Side-chain replacements in a minibinder against bacterial tRNA-specific adenosine deaminase

The target, a bacterial tRNA-specific adenosine deaminase: MKFALHLAKKSYRRGEIPVGAVVVLHGKVVGYGYNLKETLNDATEHAELRALKMAAKTLGTYHLEGTKMYTTLEPCAMCAGAMILFRIDKLIIGAKSPRMGAAGSNLNILDREGFNHKVKVEYSIYGDECSKLISKFFKNVRRNKNL

The starting minibinder, 94 residues long: EVTFEDLFDALEEKDVDEIEEAFQEYFEEFIEELKDKGISAKIILEILMQFLDAFEDYVEDDNEDEDFDEEYIEEAEELIEELYEKLEELVESQ

This is the structural model for those sequences.
């Protein structure tokens, strides 16, 4: 989780929602990403999706069985669906996302019956640090809007 | 087996010799596994060099300001150069 949090801080410095994600296989990093949605003017350039795409490029396949993802923020519906399609084994989450979270907050795509793959979900001991960074970002955005 | 988490545990101790040993084993195991999967040496080098860049960035951020140890920073920079050279040698040997 520390590396994912470092990546989230890179997004923060770019004025992006501070999200970082790391994909590991047998303890080795095969993909990582941080949020670049505003920078690339593409609503799909989320940390999680970028990390999954990098891992698939590294491994030469979109079959990512045996991998784990560490993400600093609970994934949205798009990224949760992507995790199913890439067939990752486990997701470790830092902070919850009450409005957009699709791994237990707003809804839970990862635990629905009927999908051909299930992703195990855990929460990290670094959750408070992840939450503080997210809160700091939105507090600054709100302040700038009122200036 | 050396995991990515073991690398960060070694970094917290700030012992350059332990860090070097951990990274060497990590890279050797990573390269062996990916070569067994048929991944090209070019792709393997690309991701490990990106990881070293991210590691250097992490070391600089973690040692900023108050706990600044000039000797550690200098030794860590030298280690990073050695690791880049080892990566190239491993890729060329295969």

The site had three parts. A target helix presented F3 and H6 among the basic residues K2, K10 and R13, facing binder helices 1 and 3. A stretch of strand and loop from target V24 to Y32, with Y70 nearby, offered side chains for packing and backbone for hydrogen bonds. Another target helix, carrying M54, T58 and L59, met binder helix 3 and the loop before it. Every structure and binding effect described here was computed rather than measured. The starting design served as the first running best.

1. With F4→N, E12→D and E29→Y in place, the binder was predicted to underperform the running best badly. No reliable pose emerged. Binder F4 had rested against target F3, V24 and V29, while E12 and E29 had paired with target K2 and K28. Losing a ring or a charge may have hurt, but the three effects could not be separated.

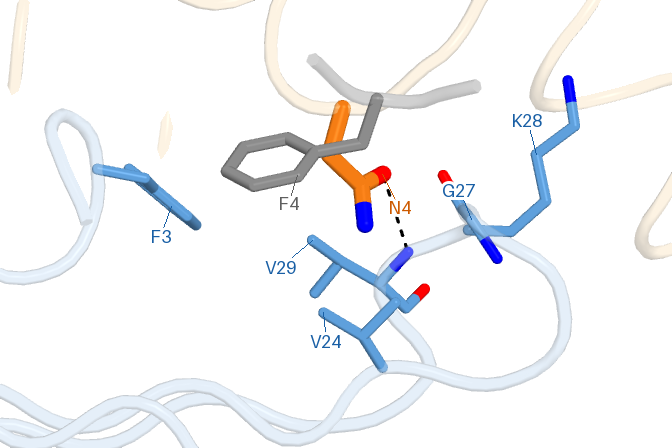
Binder F4→N, with the old side chain in gray, the new one in orange, and target F3, V24, G27, K28 and V29 in blue. These views use one predicted model apiece and draw its polar contacts as dashes; the text follows the consensus of the predictions, so the two can differ.

2. The I39→V variant was predicted to bind about as tightly as the running best. Binder I39, in the loop before helix 3, had leaned on target L59, whereas the shorter valine only grazed T58 and L59. Close packing there seemed to matter little, and the starting design stayed.

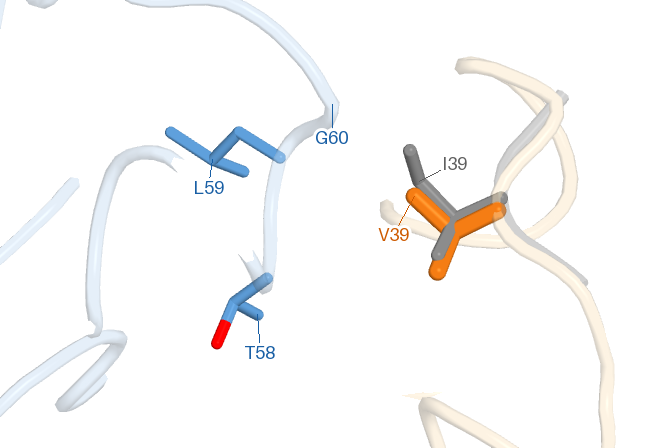
Binder I39→V beside target T58, L59 and G60.

3. For the F4→H variant, the computed strength of binding grew. In helix 1, histidine kept the packing against target V24 and V29 and the backbone hydrogen bond with G27. It traded target F3 for Y70 and added a hydrogen bond to the G27 backbone, while binder F8 gained contact with target K2. A ring able both to pack and to hydrogen bond probably suited this spot. This became the running best.

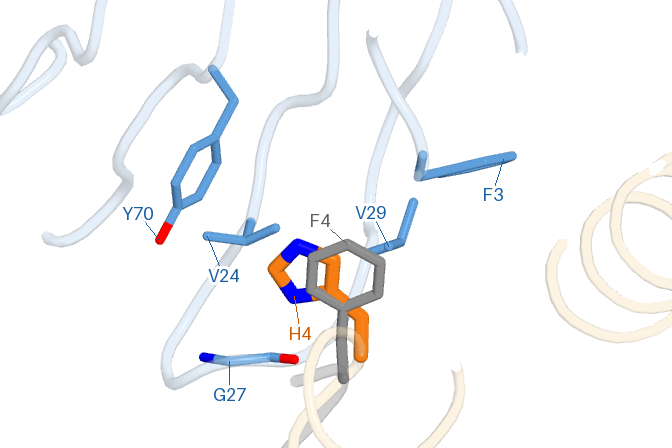
Binder F4→H among target F3, V24, G27, V29 and Y70.

4. With F30→H, I47→V and D57→E installed, the design was expected to be a far inferior binder, and it could not be placed with confidence. Previously, binder F30 had lain against target K28, I47 against target M54 and T58, and D57 had engaged target H6 and K10. Trimming hydrophobic contact in two places at once might explain the loss.

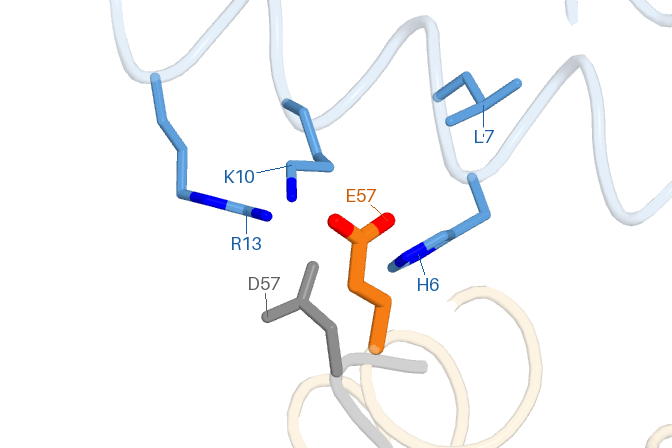
Binder D57→E, laid onto the earlier design's pose, with target H6, L7, K10 and R13.

5. Once E5→R was introduced, the modelled interaction weakened sharply. Binder E5 in helix 1 had only brushed target M1 and Y70, and arginine found no lasting partner. Packing shifted elsewhere, with binder H4 losing target Y70 and binder F8 losing target K2. The direct contacts hardly explained so large a drop, though reversing a charge near the target's basic helix may have contributed.

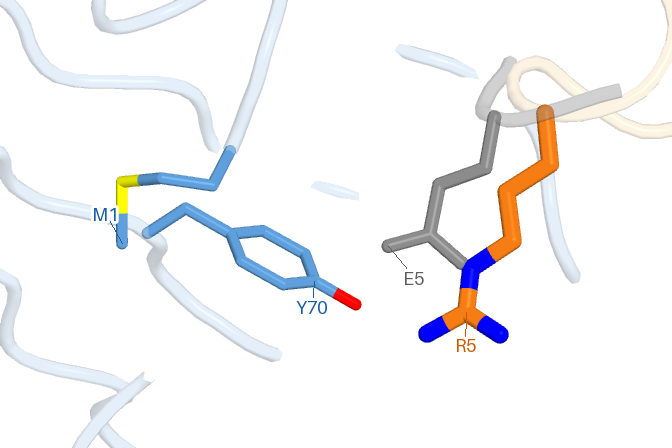
Binder E5→R with target M1 and Y70.

6. With Y26→E, E33→D and D61→N, the binder's predicted hold loosened greatly, leaving no trustworthy pose. Binder Y26 in helix 2 had packed against target K28 and hydrogen bonded to the V29 backbone. Binder E33 had bonded to target H26, and D61 had paired with target R13. Glutamate seemed a poor substitute for the tyrosine's double role, but it was never tested alone.

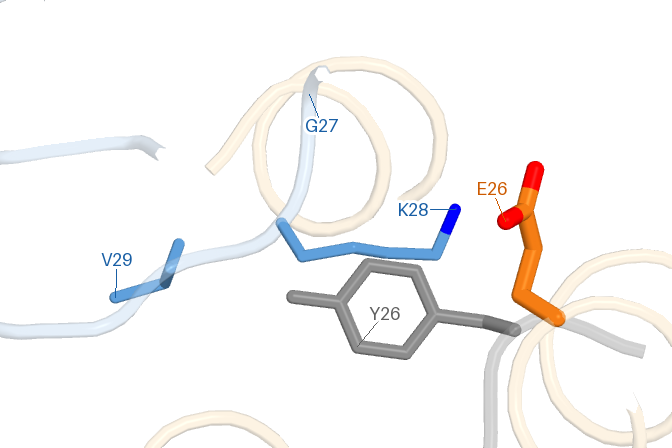
Binder Y26→E, laid onto the earlier design's pose, with target G27, K28 and V29.

7. With F8→A, F30→P and D65→N in place, the binder was predicted to fall far short of the running best. Its placement was uncertain. Alanine removed the ring that had covered target K2 and F3, and proline removed the one against target K28, possibly distorting binder helix 2 as well. Binder D65, in a loop, had made no stable contact.

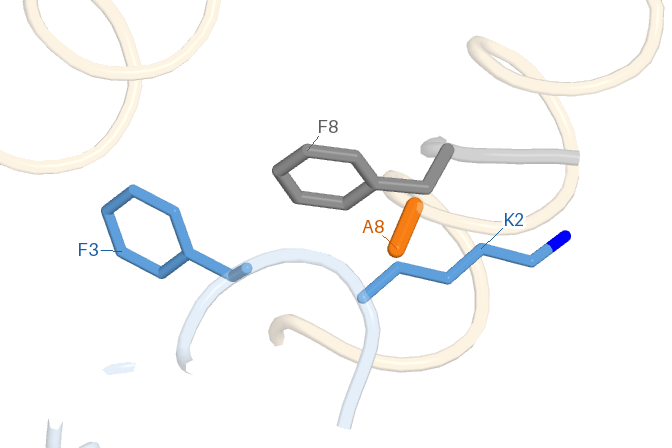
Binder F8→A, laid onto the earlier design's pose, with target K2 and F3.

8. The F51→Y variant was computed to bind much less tightly than the running best. This helix 3 ring still met target F3 and V29, but its surroundings rearranged: despite some new packing, binder H4 lost target Y70 and binder E33 lost target H26. The added hydroxyl was probably costly to accommodate on a hydrophobic patch.

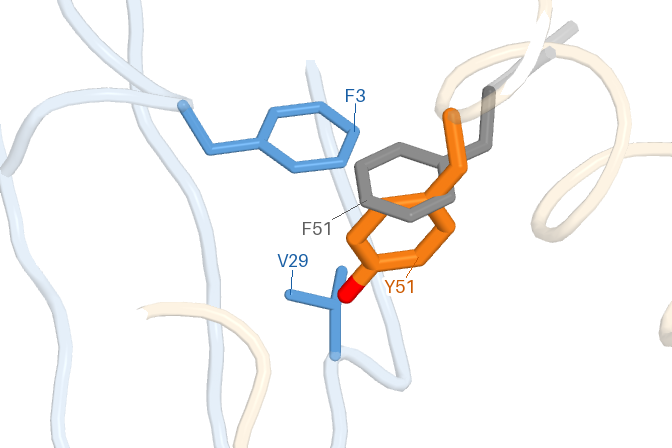
Binder F51→Y with target F3 and V29, the old binder laid onto the new pose.

9. For the D57→E variant, the predicted strength of binding stayed about the same. The longer acid in helix 3 kept the salt bridge to target K10 but gave up the hydrogen bond to H6, suggesting that the charge pairing was enough here. The running best still carried only F4→H.

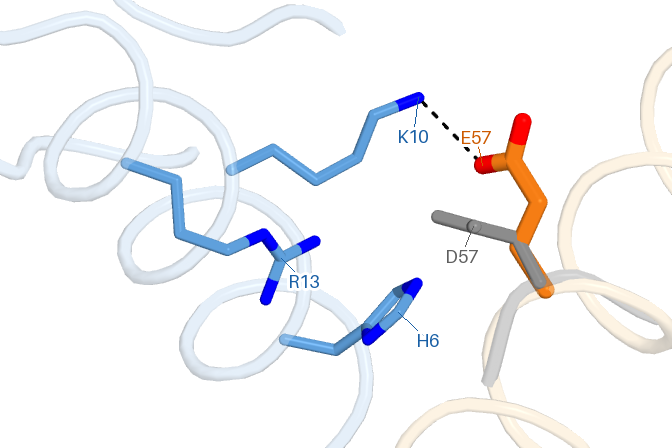
Binder D57→E with target H6, K10 and R13.

10. With E12→D, A54→E and D61→T installed, the design was expected to be a superior binder. Binder A54 in helix 3 had touched only target F3. Glutamate also reached target Y32 and K10, forming a salt bridge with the lysine. Binder D57 switched its salt bridge from target K10 to R13, which the new T61 scarcely reached, and binder D12 kept the pairing with target K2. Position 54 looked a likely contributor, though this design did not isolate it. All three replacements were carried forward.

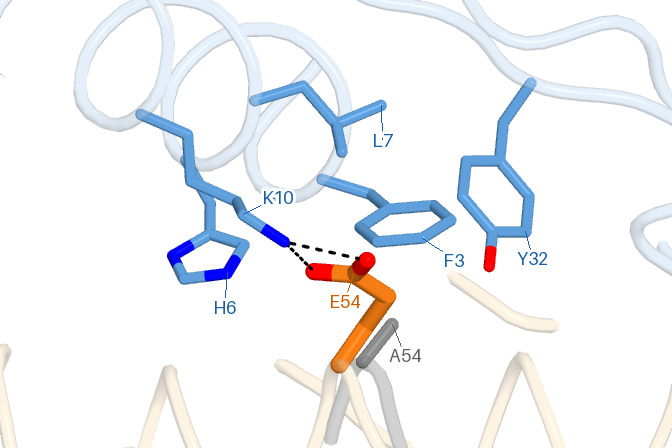
Binder A54→E among target F3, H6, L7, K10 and Y32.

11. Once E33→L, A41→M and Q50→M were introduced, the modelled interaction persisted essentially unaltered. Binder L33 exchanged a hydrogen bond to target H26 for broader packing across L25, H26 and K28. Binder M50 kept the backbone hydrogen bond with target Y32 and moved its packing to M54, while binder M41 stayed off the interface. Binder I43 and I47 lost some packing, perhaps offsetting any gain. Nothing was kept.

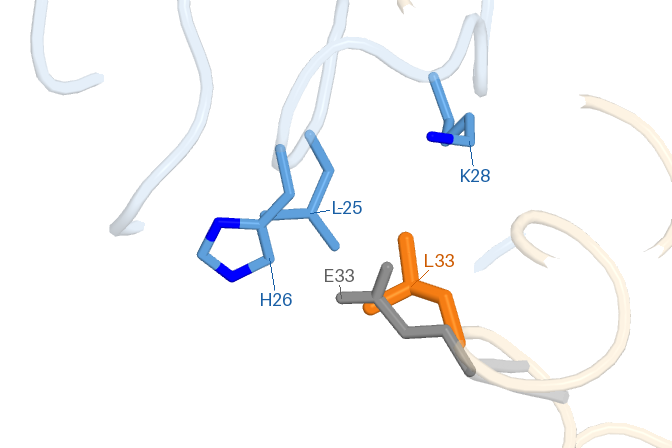
Binder E33→L with target L25, H26 and K28.

12. With D57→E, now alongside binder E54, the predicted hold on the target was about unchanged. Aspartate had formed a salt bridge with target R13, and glutamate spanned both K10 and R13. Binder E54 took over the hydrogen bond to target H6, and binder E1 lost its pairing with target K28. The wider charge network brought no clear net benefit, so the running best stood.

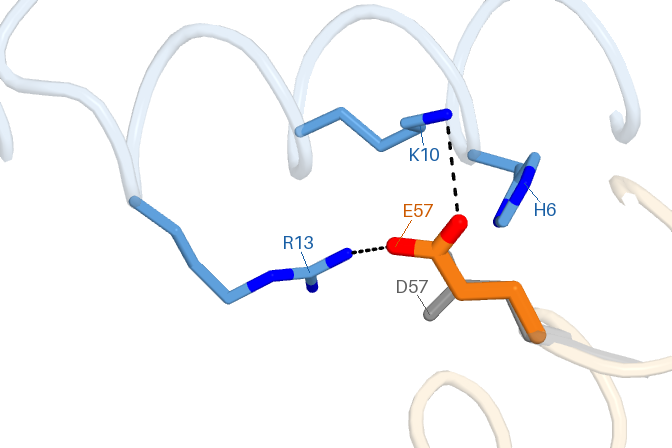
Binder D57→E beside target H6, K10 and R13.

13. With E33→N, I43→T and E64→D in place, the binder was predicted to match the running best. Binder N33 let go of target H26, binder T43 met target T58 as isoleucine had, and neither acid at position 64 held a contact. The H26 hydrogen bond therefore seemed dispensable. These replacements were not retained.

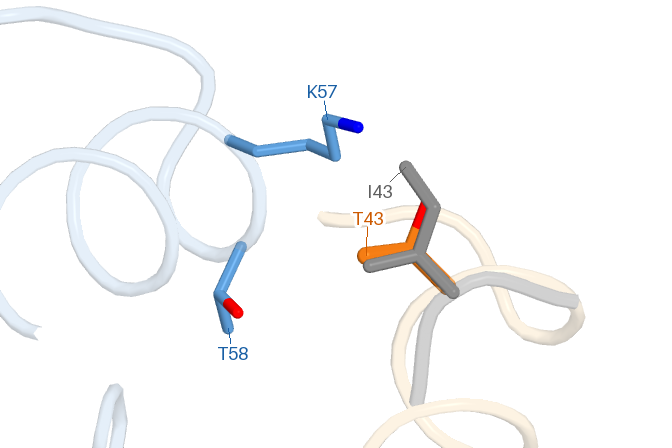
Binder I43→T with target K57 and T58.

14. The variant with E1→S, E33→L and D57→E was computed to bind more tightly than the running best. Serine gave up the N-terminal salt bridge to target K28, leucine spread over target L25, H26 and K28, and glutamate bridged target K10 and R13. Binder E29 added packing against target K28, and binder E54 added a hydrogen bond to target H6. Both E33→L and D57→E had appeared in neutral designs, so the gain may have come from E1→S or from the combination. All three entered the running best.

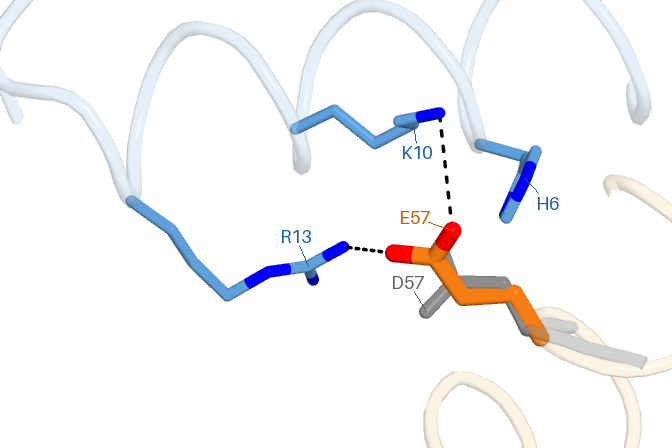
Binder D57→E shown with target H6, K10 and R13.

15. For the E54→T variant, the predicted strength of binding shrank. Threonine kept only the contact with target F3, losing the K10 salt bridge, the H6 hydrogen bonds and the Y32 packing. Neighbouring binder Q50 and E57 also lost contacts. This lone replacement supported the value of E54, probably for both reach and charge, and the glutamate stayed.

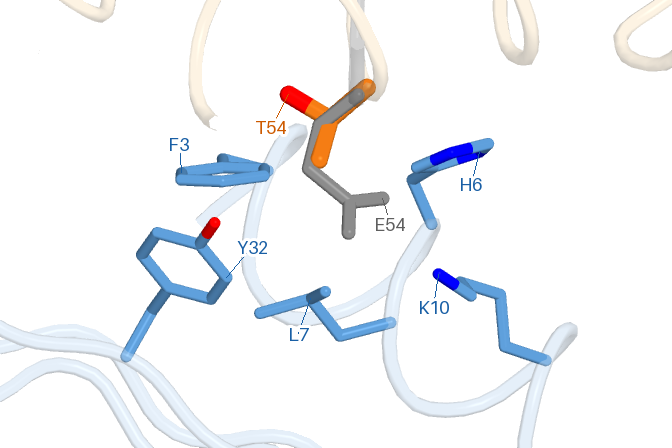
Binder E54→T among target F3, H6, L7, K10 and Y32.

16. With T3→S, I39→V and I43→T installed, the design was expected to be a roughly equivalent binder. Binder S3 still met target G27, and T43 still met target T58, while V39 eased away from target L59. Smaller side chains seemed acceptable at these edges, but they were not carried forward.

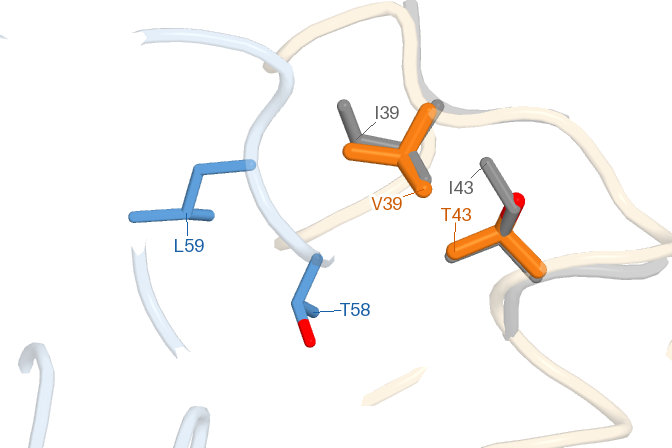
Binder I39→V and I43→T with target T58 and L59.

17. Once D9→S, I39→R and E57→I were introduced, the modelled interaction weakened greatly. Serine lost the salt bridge to target K2, and isoleucine lost those to K10 and R13, touching only H6. Binder R39 gained hydrogen bonds to the backbone of target K57 and T58. Removing acids opposite the basic helix was a plausible cause, although the arginine could not be ruled out.

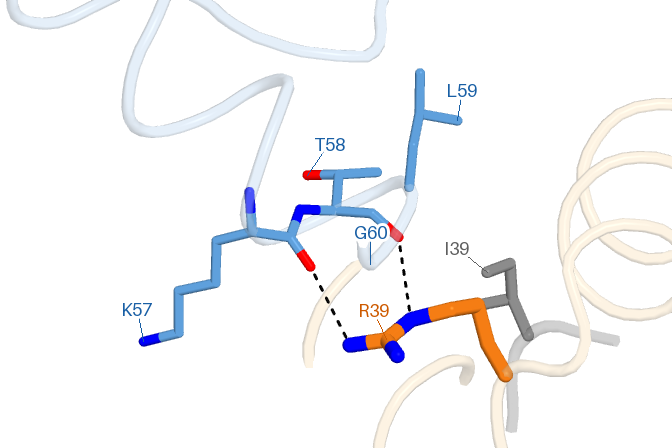
Binder I39→R with target K57, T58, L59 and G60.

18. With I47→V, the binder's predicted hold was essentially unchanged. This helix 3 position kept its contact with target T58 but no longer reached V30 or M54, suggesting that the extra packing contributed little. The running best kept isoleucine.

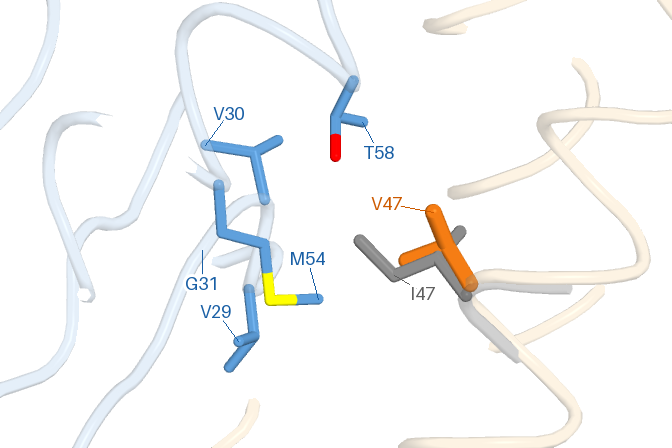
Binder I47→V with target V29, V30, G31, M54 and T58.

The overall best was design 14, predicted to bind far better than the start. It carried E1→S, F4→H, E12→D, E33→L, A54→E, D57→E and D61→T.

Its sequence: SVTHEDLFDALDEKDVDEIEEAFQEYFEEFIELLKDKGISAKIILEILMQFLDEFEEYVETDNEDEDFDEEYIEEAEELIEELYEKLEELVESQ

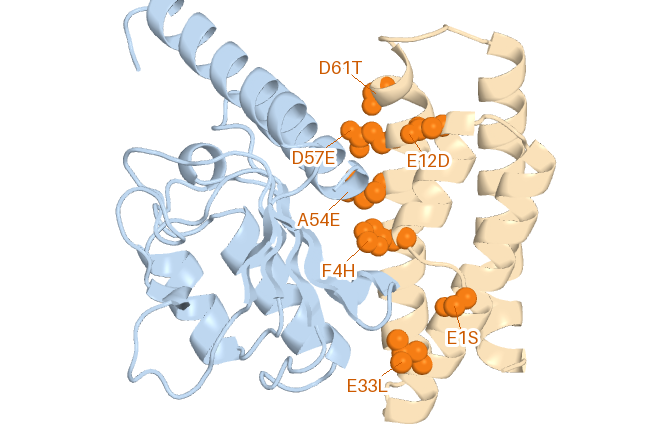
The whole final complex, with the target in pale blue, the binder in pale orange and the side chains that differ from the start as orange spheres.

For this target, the predictions favored acids facing the basic helix. The clearest case was glutamate at binder position 54, reaching target H6, K10 and Y32. Either acid served at binder position 57, opposite target K10 and R13, while binder D9 and D12 paired with target K2. The predictions also favored phenylalanine over tyrosine at binder position 51, against target F3 and V29, and histidine at binder position 4, where it could pack and also bond to the target G27 backbone.

Binder F8, Y26 and F30 looked worth keeping as rings against target K2, F3 and K28, although they were only replaced in combinations. Leucine at binder position 33 fitted target L25, H26 and K28 without a separately demonstrated benefit, and binder positions 39, 43 and 47 tolerated smaller side chains. The predictions argued against arginine at binder position 5, a ring hydroxyl at 51, threonine at 54, and combinations that stripped away the interface's aromatic rings or the acids at 9 and 57.